Design review of a minibinder against a chalcone isomerase domain

The target was a chalcone isomerase domain-containing protein from Roseobacteraceae.

Target sequence: MPKILPLALATLMALPALPAWAEKGMNVISSAVPQAAARGEVTMRWYGFPLYDATLFTPAGAQFDWQNPVALRLIYARTIKQDAFLTATMAELERIEGKRADHPQIARKLEPCYRNASAGDHFIAQSISANQVTLWFNGIKTCDLRHTQIRERFLGIWLSDQSRSARLSKRLRGE

Starting binder: MDEQEELAFSLFEKGLDKEEVRKILYENIPPFGSPLGPPVEESRAMVDIAVEKVYEAYLKYKAQ

Every structure and binding effect described here was predicted by computation, not measured.

Trial 1. The binder was changed from glutamate 3 to leucine, and a large predicted impairment of binding followed. In the binder's first helix, Glu3 had formed a hydrogen bond with target Ser165 and a salt bridge with target Arg167. Leucine can form neither, which may explain why the variant could not be placed reliably on the target.

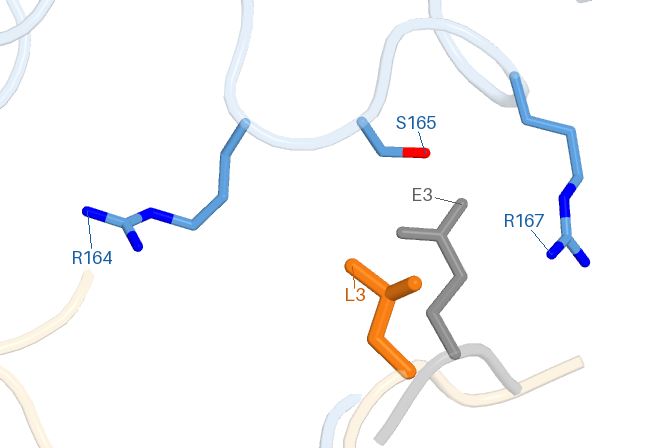
Glutamate 3 (gray) to leucine (orange), overlaid on the earlier pose, with target Arg164, Ser165 and Arg167 in blue. These views use one predicted model apiece and draw its polar contacts as dashes; some don't hold up in repeat predictions, and the text doesn't count them.

Trial 2. Carrying aspartate 2 to alanine and alanine 50 to glutamate, the binder was predicted to attach far less firmly. Its Asp2 had hydrogen-bonded to the backbone of target Tyr47 and Gly48, while its Ala50 rested against that tyrosine. No dependable binding mode remained, and either the lost carboxylate or the bulkier, charged replacement for alanine could have been responsible.

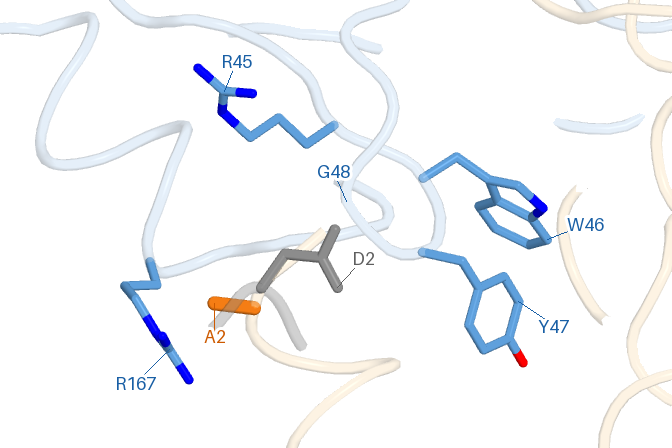
Aspartate 2 to alanine, overlaid on the earlier pose, with target Arg45, Tyr47 and Gly48.

Trial 3. The computed effect of isoleucine 49 to glutamate on binding was detrimental. This third-helix position still touched target Phe49, but a carboxylate probably suited the aromatic ring less well than a hydrocarbon had. Target Trp46 also lost its contact with binder Pro30 and gained one with binder Met46.

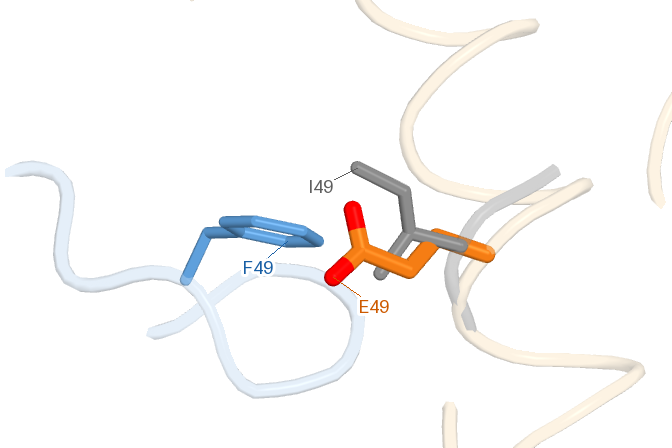
Isoleucine 49 to glutamate, with target Phe49.

Trial 4. Serine 34 to valine and methionine 46 to aspartate were evaluated together. This binder was predicted to bind far more weakly than the running best. Binder Ser34 had lain against target Trp46, and binder Met46 against target Phe49 and Arg78. Losing methionine's long nonpolar chain may have left the docking uncertain, though neither change was tested alone.

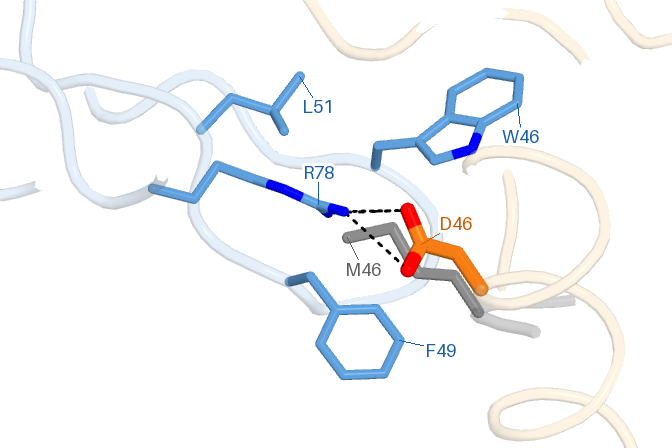
Methionine 46 to aspartate, with target Trp46, Phe49, Leu51 and Arg78.

Trial 5. The variant with glutamine 4 to valine and serine 34 to aspartate looked, in prediction, like a far worse binder than the running best. Both original residues had touched target Trp46, and the glutamine also met target Tyr47. The variant had no trustworthy placement, and the damage could not be assigned to either change.

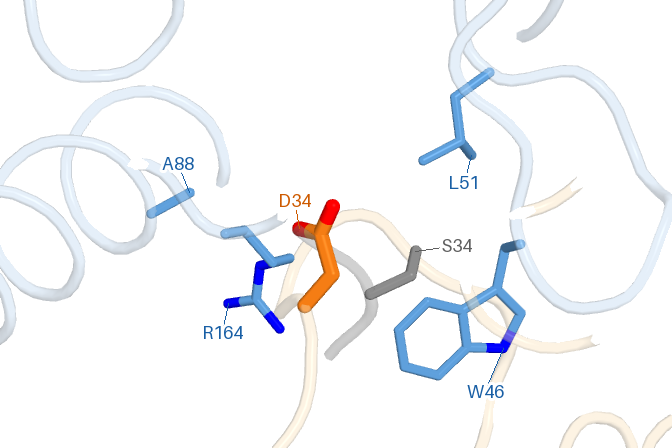
Serine 34 to aspartate, with target Trp46, Leu51, Ala88 and Arg164.

Trial 6. Changing glutamate 3 to glutamine brought a large predicted impairment of binding. Glutamine kept the size and some hydrogen-bonding ability, yet the binder's position became uncertain. This suggested that the negative charge facing target Arg167 mattered, and that polarity alone was insufficient.

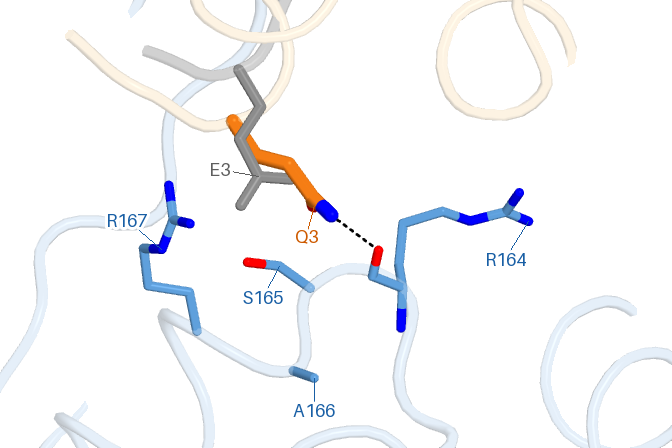
Glutamate 3 to glutamine, with target Arg164, Ser165 and Arg167.

Trial 7. With glutamate 5 changed to phenylalanine, the binder was expected to attach much less firmly. Binder Glu5 had sat against Tyr47 and Gly48 in a target loop. A rigid ring may have fitted poorly there, but no reliable complex emerged to show it.

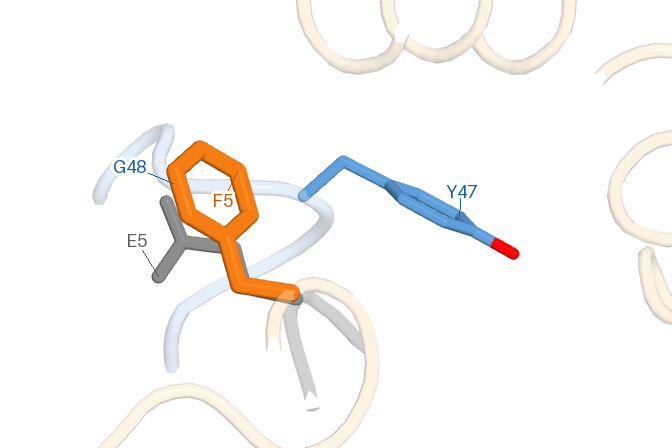
Glutamate 5 to phenylalanine, with target Tyr47 and Gly48.

Trial 8. The modelled effect of aspartate 2 to serine with leucine 36 to isoleucine was strongly detrimental, and the docking was unresolved. Serine may have missed the aspartate's hydrogen bonds to the target backbone. Alternatively, isoleucine's branching may have disturbed the binder loop where leucine had met target Ala88, Thr89 and Trp158.

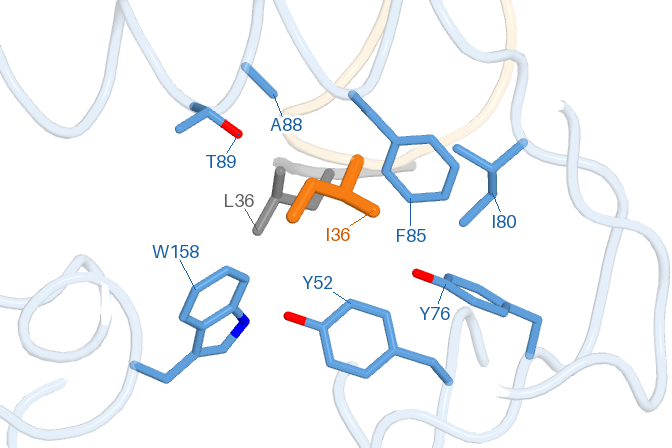
Leucine 36 to isoleucine, with target Tyr52, Phe85, Ala88, Thr89 and Trp158.

Trial 9. Glutamate 3 to lysine was evaluated, and computed binding was far weaker than for the running best. A positive charge replaced the salt-bridge partner of target Arg167. The lost attraction, perhaps joined by repulsion, plausibly left the binder without a well-defined position.

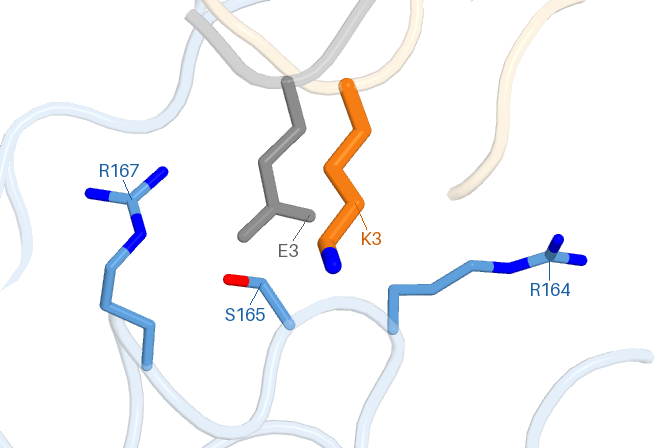
Glutamate 3 to lysine, with target Arg164, Ser165 and Arg167.

Trial 10. The variant with glutamate 6 to glutamine and glycine 37 to tyrosine looked like a much worse binder when modelled. Binder residue 6 lost its salt bridge to target Arg167. The binder shifted, and its new tyrosine met target Trp46 while its Ser34 and Pro35 left that ring for target Ala88. Either the lost charge or the rearranged loop could have done the harm.

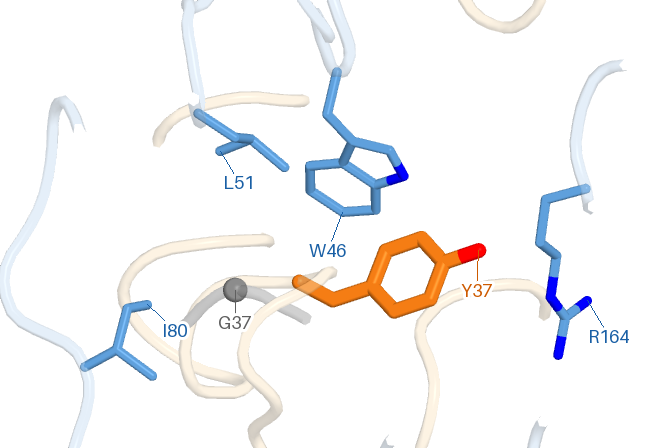
Glycine 37 to tyrosine, with target Trp46, Leu51, Ile80 and Arg164.

Trial 11. The binder was changed by proline 38 to valine and valine 47 to isoleucine, and a predicted enhancement followed. Binder residue 38 traded target Leu51 and Ile80 for Arg78, while the larger binder Ile47 reached target Trp46 as well as Tyr47. The binder loop also gained contact with target Tyr52 and withdrew from Ala88 and Arg164. A freer loop or fuller aromatic packing may have helped. Both changes were carried forward, replacing the starting design as the running best.

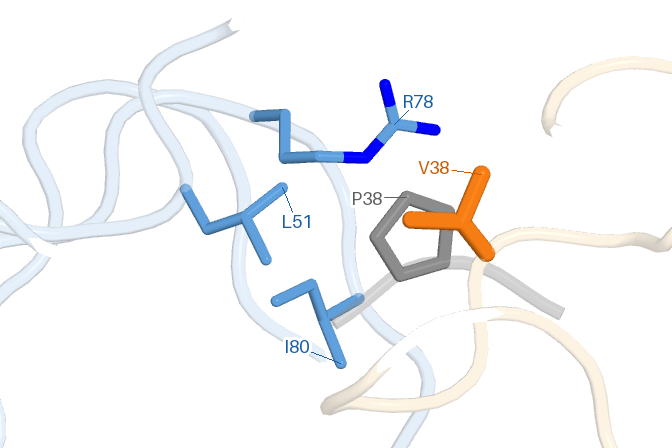
Proline 38 to valine, with target Leu51, Arg78 and Ile80.

Trial 12. Carrying glutamate 3 to lysine, the updated binder was predicted to attach less firmly. Lysine only grazed target Arg164 and Ser165, losing the glutamate's hydrogen bond and salt bridge. The penalty was milder than in trial 9, perhaps because the revised interface held better elsewhere.

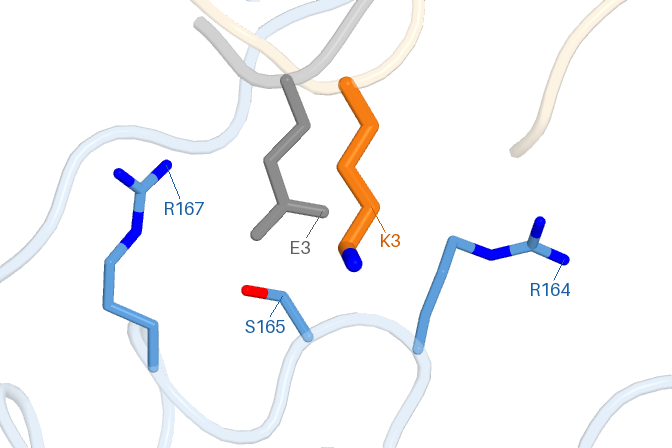
Glutamate 3 to lysine, with target Arg164, Ser165 and Arg167.

Trial 13. The predicted effect of glutamate 5 to aspartate was strongly detrimental. The shorter side chain scarcely reached target Tyr47, and binder Asp2 also stopped resting against that residue. Since the charge was preserved, reach or aspartate's poorer fit in a helix was the likelier cause.

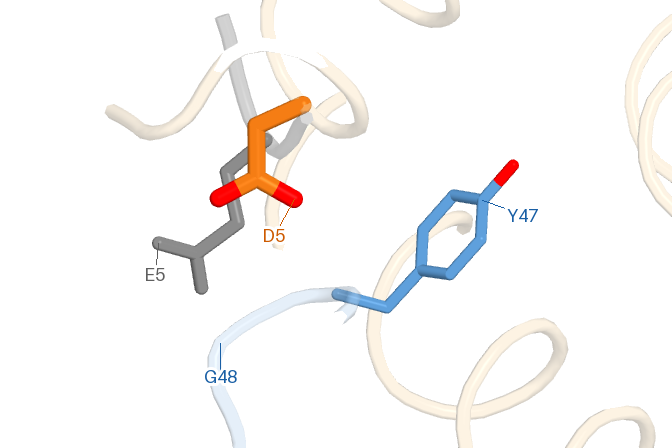
Glutamate 5 to aspartate, with target Tyr47 and Gly48.

Trial 14. The phenylalanine 32 to threonine variant looked, by computation, like a better binder than the running best. The smaller loop residue kept contact with Thr87 and added Ala88 on a target helix. Binder Pro35 regained target Arg164, and binder Ser43 formed a hydrogen bond with target Trp46. Removing the ring may have let the binder settle more closely, and the change was kept.

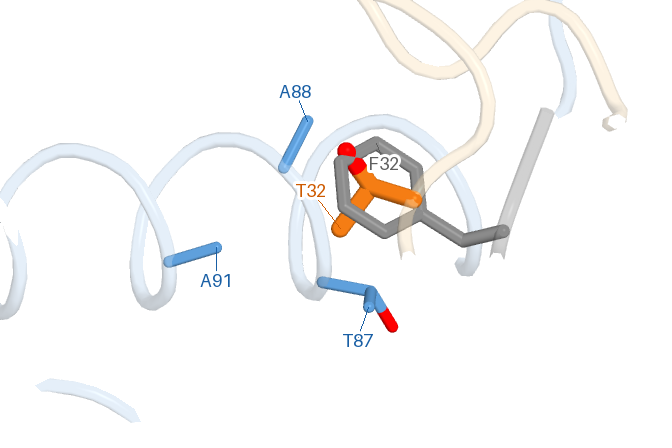
Phenylalanine 32 to threonine, with target Thr87, Ala88 and Ala91.

Trial 15. Changing glycine 37 to valine impaired predicted binding. Where glycine had hardly met the target, valine touched its Ile80 and Ala84 and made a backbone hydrogen bond to its Arg78. However, binder Ser34 and Pro35 lost target Trp46, and binder Leu36 exchanged target Tyr52 for that tryptophan. The loop disturbance apparently outweighed the gains.

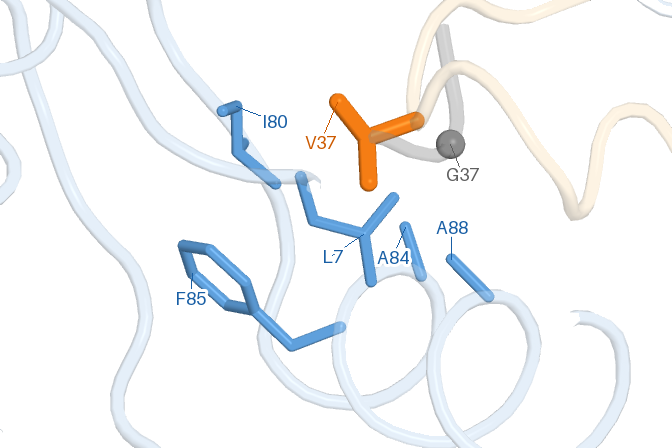
Glycine 37 to valine, with target Ile80, Ala84, Phe85 and Ala88.

Trial 16. With leucine 36 changed to alanine, the binder was expected to attach more firmly. Alanine kept contact with target Tyr52 and exchanged target Phe85 for Leu51, while binder Met46 gained contact with target Arg78. A smaller side chain may have seated the loop more easily against the target strand. This variant became the running best.

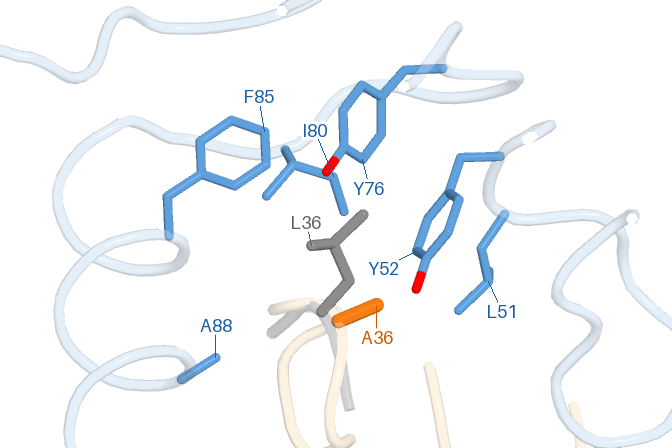
Leucine 36 to alanine, with target Leu51, Tyr52 and Phe85.

Trial 17. The computed effect of glutamine 4 to glutamate was about neutral. Glutamate retained the contacts with target Trp46 and Tyr47 and added a salt bridge to target Arg164. The contacts did not explain why this brought no benefit, and the change was not kept.

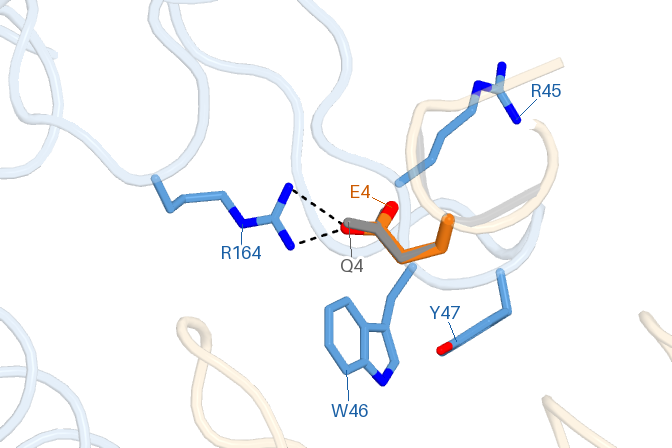
Glutamine 4 to glutamate, with target Trp46, Tyr47 and Arg164.

The best design overall came from trial 16 and was predicted to bind far better than the start. It combined phenylalanine 32 to threonine, leucine 36 to alanine, proline 38 to valine and valine 47 to isoleucine.

Final binder: MDEQEELAFSLFEKGLDKEEVRKILYENIPPTGSPAGVPVEESRAMIDIAVEKVYEAYLKYKAQ

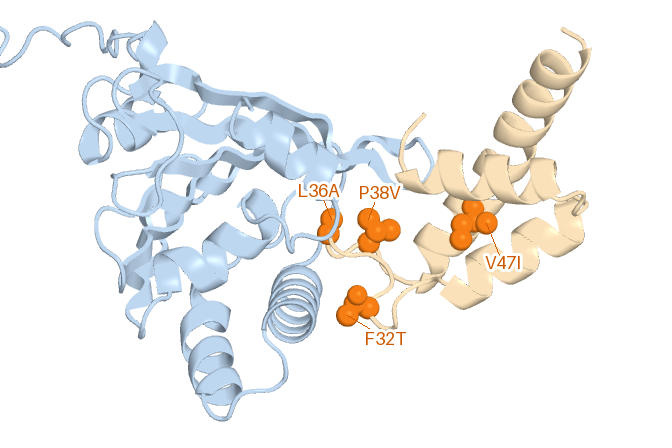
The final complex, with the target pale blue, the binder pale orange and side chains that differ from the start as orange spheres.

The confidently modelled final interface centered on target Trp46, Tyr47 and Phe49. Binder Gln4, Pro30, Ser34, Pro35 and Ser43 met the tryptophan; binder Asp2, Gln4, Glu5, Leu25, Ile47 and Ala50 met the tyrosine; and binder Met46 and Ile49 met the phenylalanine. Binder Glu3 and Glu6 paired with target Arg167, and binder Glu42 with target Arg78.

On the binder, the predictions favored glutamate at positions 3 and 5, a nonpolar side chain at 49, and small loop residues: threonine at 32, alanine at 36 and glycine at 37. Val38 and Ile47 were supported only as a pair, and position 4 accepted glutamine or glutamate. The predictions disfavored removing or reversing the charge at 3, a shorter or aromatic residue at 5, added bulk at 37 and an acid at 49. Acids at 34, 46 or 50 and loss of charge at 2 or 6 also fared poorly, but were tested only alongside other changes.